The target was a putative thioesterase from Corynebacterium.

Target sequence: MSESTESRLGNGPIHITKIPVRWGDFDRFGHINNASYIEIAQEARAVFAMEEFVERGHAMPAAYVRSMKIDYVSSIMPDTAEVIVETQVIHIGRTSFTTVQQLKDRHGTIACIIECVQIVVDLVSGSPRPIAEHERKVLISVSTPDAALAAGEPAAEGTDDTTDIKE

Starting minibinder sequence: MFFFFPPGTTVHIEFLEPWEPLKDSDFGVAKVLAKVTVERDGKEREFYAYFLYSFFGSVFSVVEEKE

Backbone model:
Amino acid sequence: MSESTESRLGNGPIHITKIPVRWGDFDRFGHINNASYIEIAQEARAVFAMEEFVERGHAMPAAYVRSMKIDYVSSIMPDTAEVIVETQVIHIGRTSFTTVQQLKDRHGTIACIIECVQIVVDLVSGSPRPIAEHERKVLISVSTPDAALAAGEPAAEGTDDTTDIKE
Amino acid sequence: MFFFFPPGTTVHIEFLEPWEPLKDSDFGVAKVLAKVTVERDGKEREFYAYFLYSFFGSVFSVVEEKE
């Protein structure tokens, strides 16, 4: 008996949202076409950014995708109305961060896994820039412990046996 | 033409110099060249394609295939 695909998400907090899909998102073979998976994942990242930056009173950081790795795992049924997208930050660097997203059908079956490397830029100059402290905190809030530790190095080094209060 | 990638396929997309087209674009949307690597069953192929791309949560469509 073959094993189902195990979750690629690590321990720690994740962002979850549902993205609507339509008939036009399916190809002639009854699969969600490849561009639709990418667009669904992008929409989920936009929802996360709206909730965690704009709705919290911060400017939305400008970022571009440098690269993607997309694993096509299984087909989603043609009458599916929504795709569940789980997003987690797995790496936070100086100017870059990496997300992993799992696109699931209503039954929790993983259809697609997308790893996305993004670069934060200064909108005026167009150049990569360091991720600001408040931006790091947002990314950490939906990250694996390893990514949070690396990104929050001073906080991680000085803590502790309890979950800390931070901003 | 549409890309069709069956289950068991892994696709790597590396966007080449995505900042250059975007900084001159209207509202941060541009056609951007990418190197695409498709892997399945231990076999690999590479090709180049143009994608429609944006700053704020990139929007992707294959515009044309280049090889």

All structures and effects on binding described here were computed predictions, not measurements.

Against the target, the mutant Phe15→Glu + Tyr53→Phe + Phe56→Leu made for a worse predicted binder than the starting design, which remained the template for further edits. Glu15, on the binder's first strand, kept the backbone hydrogen bond with target Arg66 but no longer packed against Val65 and Met68. Phe53, lacking a hydroxyl, lost the hydrogen bond to the target's Val65 backbone, and Leu56 only grazed target Met60.

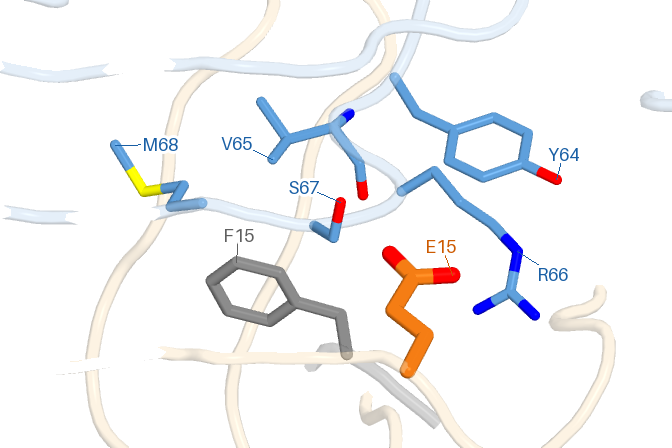
Phe15→Glu beside target Tyr64 to Met68, with the old side chain gray, the new one orange and target residues blue. The close-ups each come from a single predicted structure, whose polar contacts are dashed; the text goes by what most predictions agree on, which may be fewer bonds.

Carrying Phe3→Trp + Phe56→Arg + Ser58→Glu, the binder formed a stronger predicted interaction and became the new template. Phe3 had contacted only target Asn34, whereas the larger Trp3 covered Asn34, Ala35 and Ile38 on a target helix and hydrogen-bonded to Tyr72, as an indole can and a phenyl ring cannot. Arg56 exchanged packing on target Met60 for a hydrogen bond to its backbone, and Glu58 settled against target Gln42. Any of the three edits may have contributed.

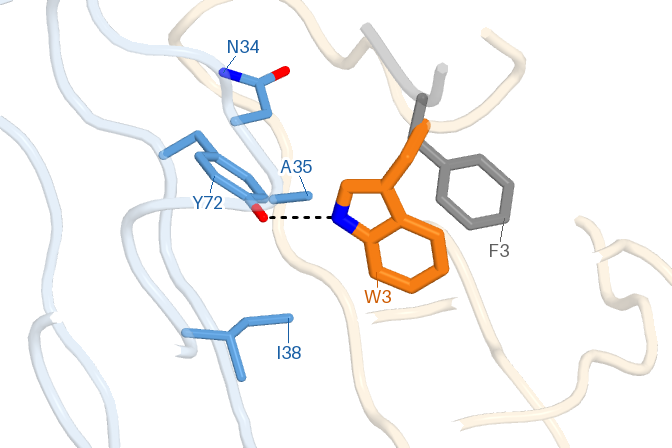
Phe3→Trp with target Asn34, Ala35, Ile38 and Tyr72.

The model's output for Phe5→Asp + Pro18→Ser + Phe55→Met was impaired binding. Asp5 still reached target Asn34 and Tyr72, but nearby binder Trp3 lost its contacts with Asn34, Ala35 and Tyr72. The Phe5 ring may have helped seat this loop. Ser18 and Met55 made no lasting contact.

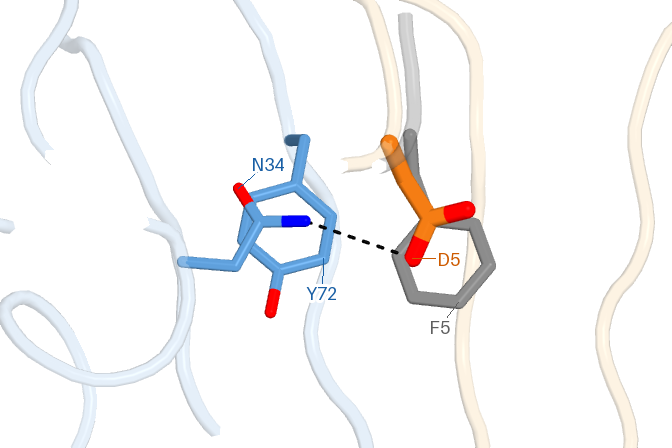
Phe5→Asp with target Asn34 and Tyr72.

The mutant with Pro18→Arg + Gly57→Glu + Phe60→Glu was a far weaker predicted hit than the template. Arg18 merely brushed target Ser127, and neither glutamate engaged the target. The binder shifted, and Trp3 again lost target Asn34, Ala35 and Tyr72. Position 60 had lain near target Ile38 and Glu39, probably a poor setting for a negative charge.

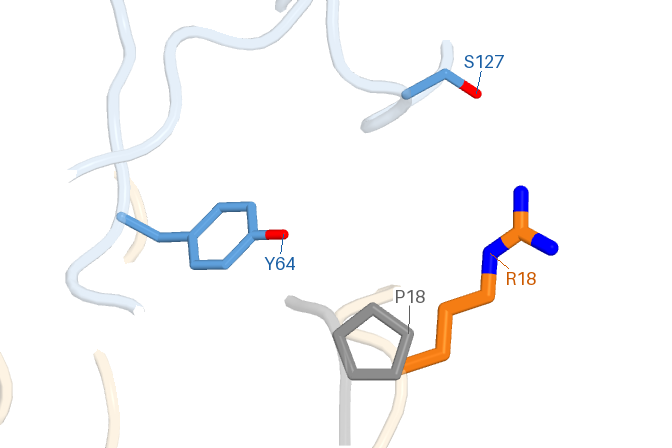
Pro18→Arg with target Tyr64 and Ser127.

Thr10→Trp + Val11→Lys + Val59→Tyr left the binder's predicted hold far looser. The model could not place this mutant reliably, so its contacts were unknown. In the template, Thr10 hydrogen-bonded to target Asp71, Val11 paired with the Ile70 backbone and packed against Tyr72, and Val59 rested on Val65. Bulk or charge at these sites plausibly disrupted the pairing of binder and target strands.

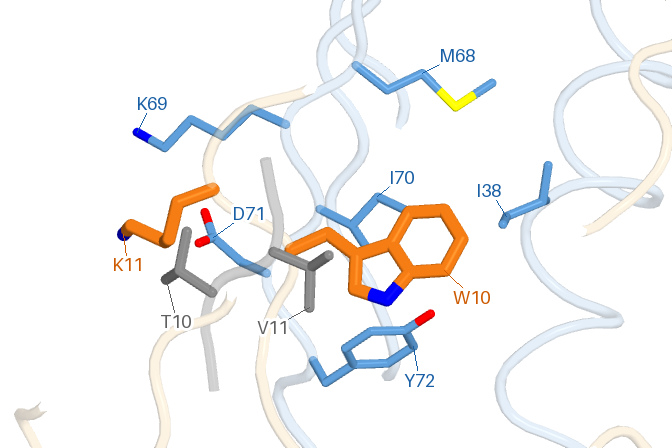
Thr10→Trp and Val11→Lys laid onto the template's pose, with target Ile38 and Met68 to Tyr72.

The Phe5→Trp + Pro18→Asp + Phe51→His mutant's modelled grip was much looser than the template's. Trp5 preserved the contacts with target Asn34 and Tyr72, but Trp3 came off Asn34, Ala35 and Ile38, perhaps crowded by the second indole. Asp18 only skimmed target Arg66, and His51 lost a faint contact with target Ile38.

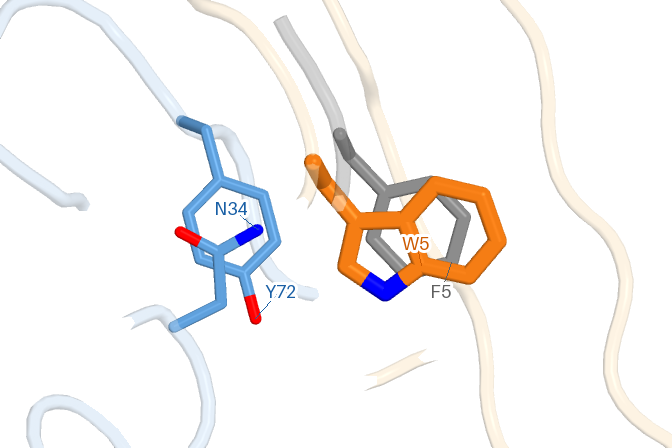
Phe5→Trp with target Asn34 and Tyr72.

Against the target, Pro7→Gly + Val11→Ile + Phe60→Tyr made for a worse binder in the prediction. Without a side chain, Gly7 gave up the proline's packing on target Val73 and Ser74. Ile11 reproduced the valine's contacts and Tyr60 stayed marginal, but binder Trp3 lost target Ile38 and its hydrogen bond to Tyr72.

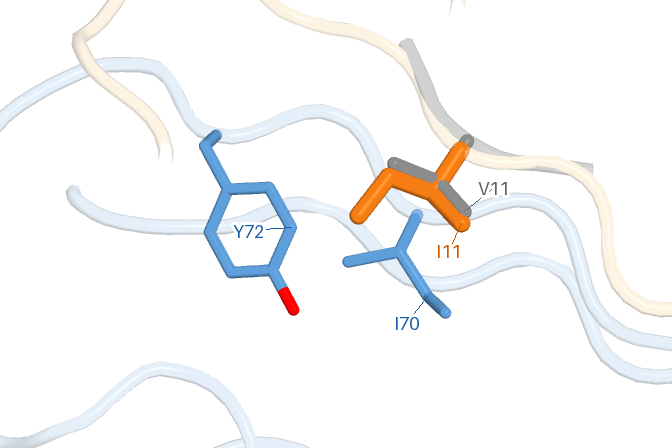
Val11→Ile with target Ile70 and Tyr72.

Carrying Phe15→Tyr + Pro21→Ile + Phe60→Trp, the binder formed a weaker computed interaction than the template. Tyr15 sat much as the phenylalanine had, touching target Met68 instead of Ser67. Ile21 lost the proline's packing on target Gly126, and Trp60 hardly reached Gln42. These small differences did not clearly explain the result.

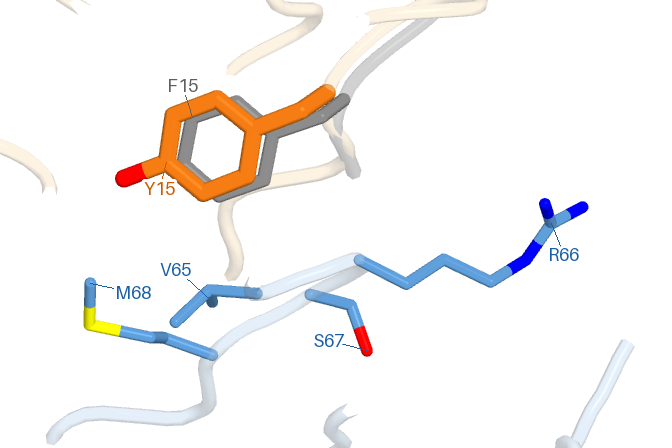
Phe15→Tyr with target Val65, Arg66, Ser67 and Met68.

For Phe5→Leu + Phe15→Leu + Pro21→Gln, the model returned impaired binding. Leu15 touched target Tyr64 and Arg66 but left Val65 and Ser67, and Gln21 left Gly126. Leu5 kept the phenylalanine's contacts, yet binder Trp3 lost target Asn34, Ile38 and Tyr72, again suggesting that it relied on Phe5.

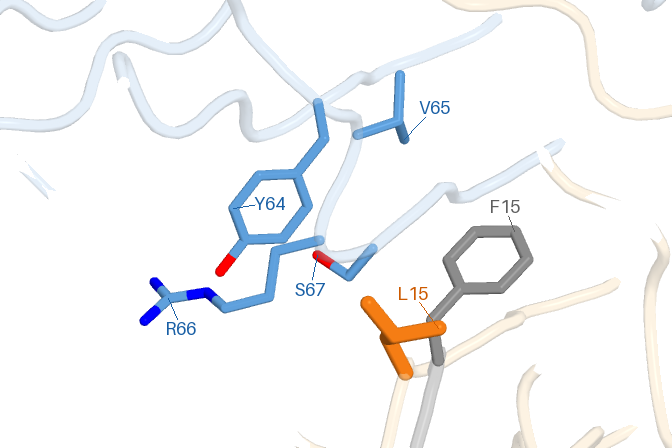
Phe15→Leu with target Tyr64, Val65, Arg66 and Ser67.

The binder with Pro6→Arg + Phe15→Leu + Phe60→Met was a weaker predicted hit. Leu15 contacted only target Arg66, apparently covering less of the strand than an aromatic ring did. Arg6 and Met60 were as peripheral as the residues they replaced, while Trp3 lost target Asn34 and Tyr72.

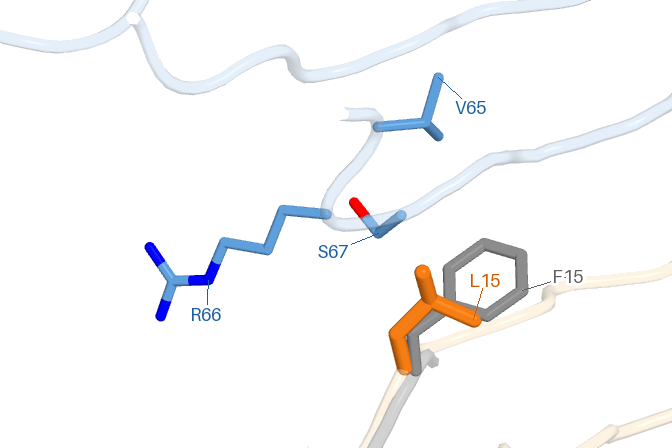
Phe15→Leu with target Val65, Arg66 and Ser67.

Pro7→Leu + Lys23→Arg + Phe60→Leu left the predicted hold tighter, and this mutant became the template. Leu7 packed against the same target loop residues as the proline, Val73 and Ser74. Arg23 stayed off the interface and Leu60 just brushed target Glu39. Binder Arg56 gained packing on target Ala62, but the contacts offered little else to explain the gain.

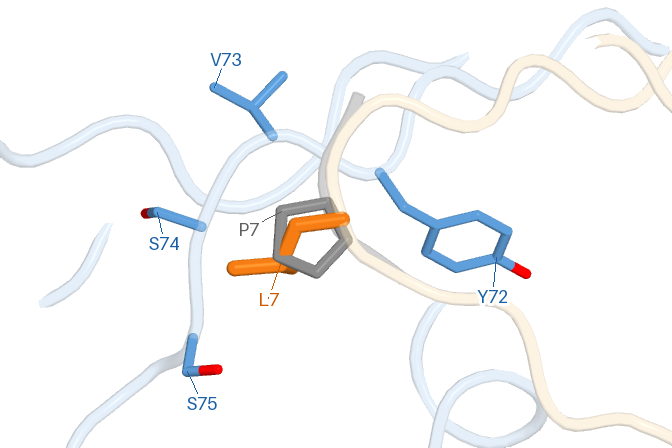
Pro7→Leu with target Tyr72, Val73, Ser74 and Ser75.

The His12→Glu + Trp19→Leu + Lys43→Glu mutant's predicted grip was about as tight as before, and the template was retained. Glu12 lay against target Lys69, a complementary charge, while the smaller Leu19 kept target Tyr64 but lost Leu123. These effects may have cancelled, or both may have been minor. Position 43 made no lasting contact with either side chain.

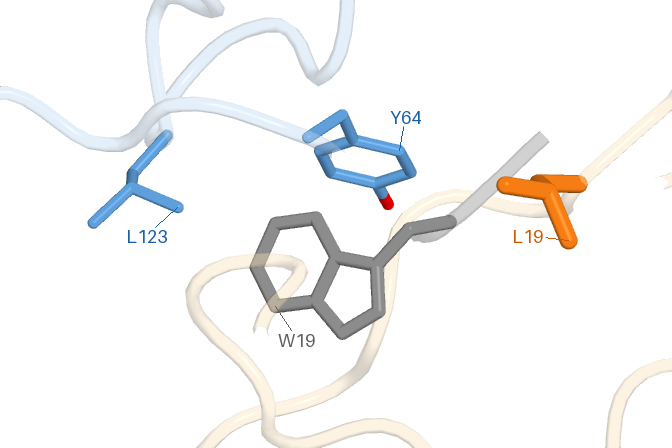
Trp19→Leu with target Tyr64 and Leu123.

Against the target, Gly8→Tyr + Gly57→Phe + Leu60→Arg made for a far worse predicted binder. Tyr8 kept its backbone bond with target Tyr72 and added packing on Ser2 and Val73. Phe57 spread over target Met60 to Ala63, but the glycine's backbone bond with Val65 disappeared, as did binder Arg56's bond to target Pro61. Arg60 remained marginal. The added packing apparently did not make up for the lost hydrogen bonds.

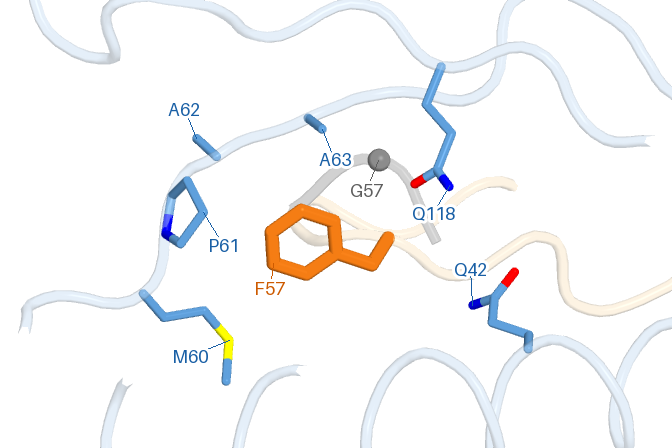
Gly57→Phe, with the template laid onto the new pose, near target Gln42, Met60 to Ala63 and Gln118.

Carrying Phe5→Tyr + Pro6→Ala + Val11→Ile, the binder formed a much weaker modelled interaction. Tyr5 left target Asn34 and Tyr72 for Asp27 and His31, and Trp3 lost Ile38 and Tyr72. Ala6 and Ile11 kept their predecessors' contacts, so the likeliest cause was a rearranged N-terminal loop, prompted by the new hydroxyl or the loss of the rigid proline.

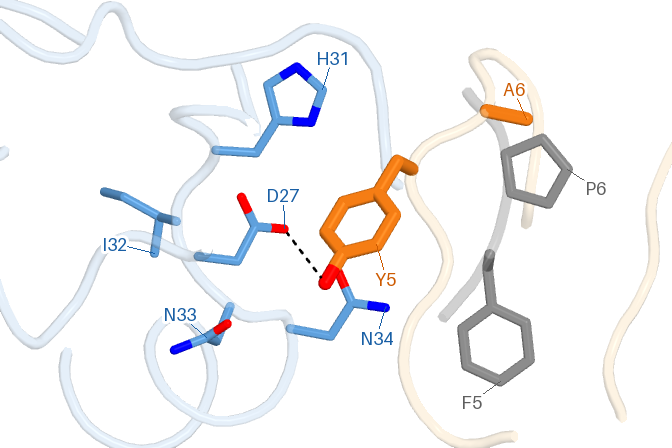
Phe5→Tyr and Pro6→Ala, with the template laid onto the new pose, near target Asp27 and His31 to Asn34.

The model's output for Glu14→Lys + Tyr53→Asn + Ser61→Gln was impaired binding. Asn53, on the binder's third strand, retained the hydrogen bond to the target's Val65 backbone but lost the ring's packing on Tyr64 and Val65. Together with the earlier Phe53 mutant, this suggested that both ring and hydroxyl were useful. Lys14 and Gln61 hardly met the target, and Trp3 lost target Ala35 and Tyr72.

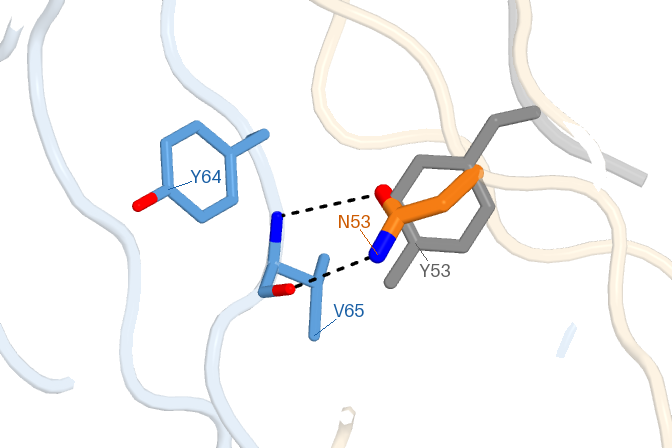
Tyr53→Asn with target Tyr64 and Val65.

The mutant with Trp3→Thr + Glu17→Leu + Leu60→Tyr was a far weaker predicted hit. Thr3 made only a backbone bond to target Asn34, probably being too small to cover the helix or reach Tyr72. Leu17 lost the backbone bond to target Tyr64, and Tyr60 made no lasting contact.

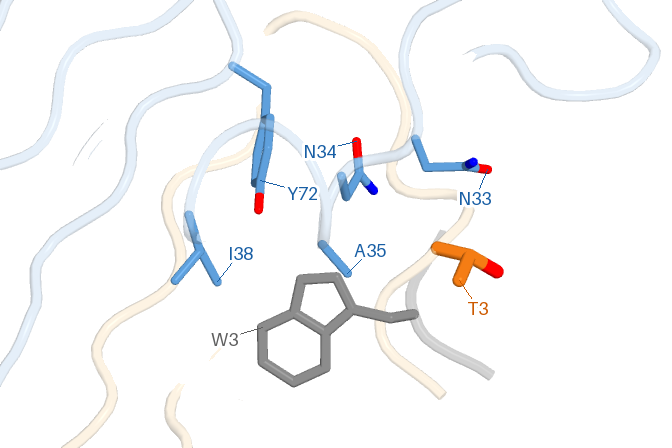
Trp3→Thr with target Asn33, Asn34, Ala35, Ile38 and Tyr72.

Gly57→Glu + Val59→Thr + Leu60→Ile left the computed hold looser. Like Phe57, Glu57 lost the backbone bond with target Val65, suggesting that this loop needed glycine's small size or flexibility. The more polar Thr59 lost the valine's packing on target Val65 and its backbone bond to Gln42. Ile60 gained packing on target Met68.

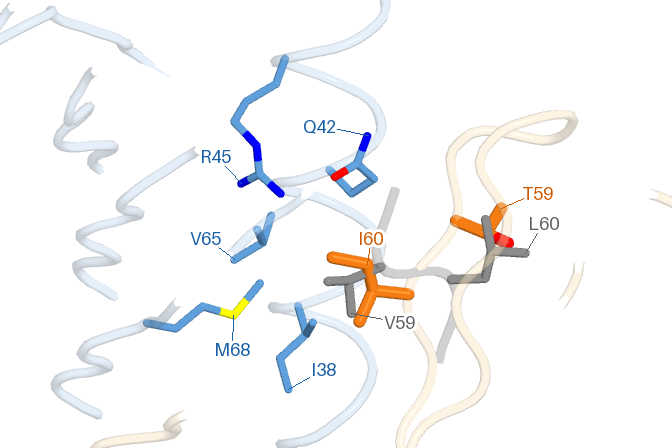
Leu60→Ile and Val59→Thr with target Ile38, Gln42, Arg45, Val65 and Met68.

The best design overall carried Phe3→Trp + Phe56→Arg + Ser58→Glu and Pro7→Leu + Lys23→Arg + Phe60→Leu. It was predicted to bind far better than the starting design, with a confidently modelled interface.

Final sequence: MFWFFPLGTTVHIEFLEPWEPLRDSDFGVAKVLAKVTVERDGKEREFYAYFLYSFRGEVLSVVEEKE

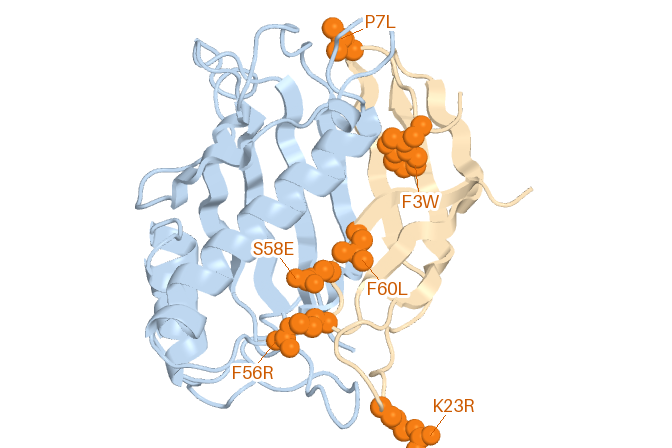
The final complex, with the target pale blue, the binder pale orange and side chains that differ from the start as orange spheres.

Since edits always came in groups, preferences at single positions were inferences. The predictions favored a binder strand, Gly8 to Phe15, paired backbone to backbone with target Arg66 to Tyr72. Along it they favored Thr10 for hydrogen bonding to target Asp71, a small hydrophobic Val11 against Tyr72, and an aromatic Phe15 over Val65 to Met68. At one end, they favored binder Trp3 bridging the target's Asn34 to Ile38 helix and Tyr72, with Phe5 beside it and Leu7 on target Val73 and Ser74. At the other, they favored binder Tyr53, Gly57 and Val59 around target Val65, Arg56 bonding to the backbone of the target's Met60 loop, and Glu58 against target Gln42. They disfavored mutants that replaced binder Phe5, shrank Trp3, Phe15 or Tyr53, gave position 57 a side chain, or put bulk and charge at positions 10 and 11.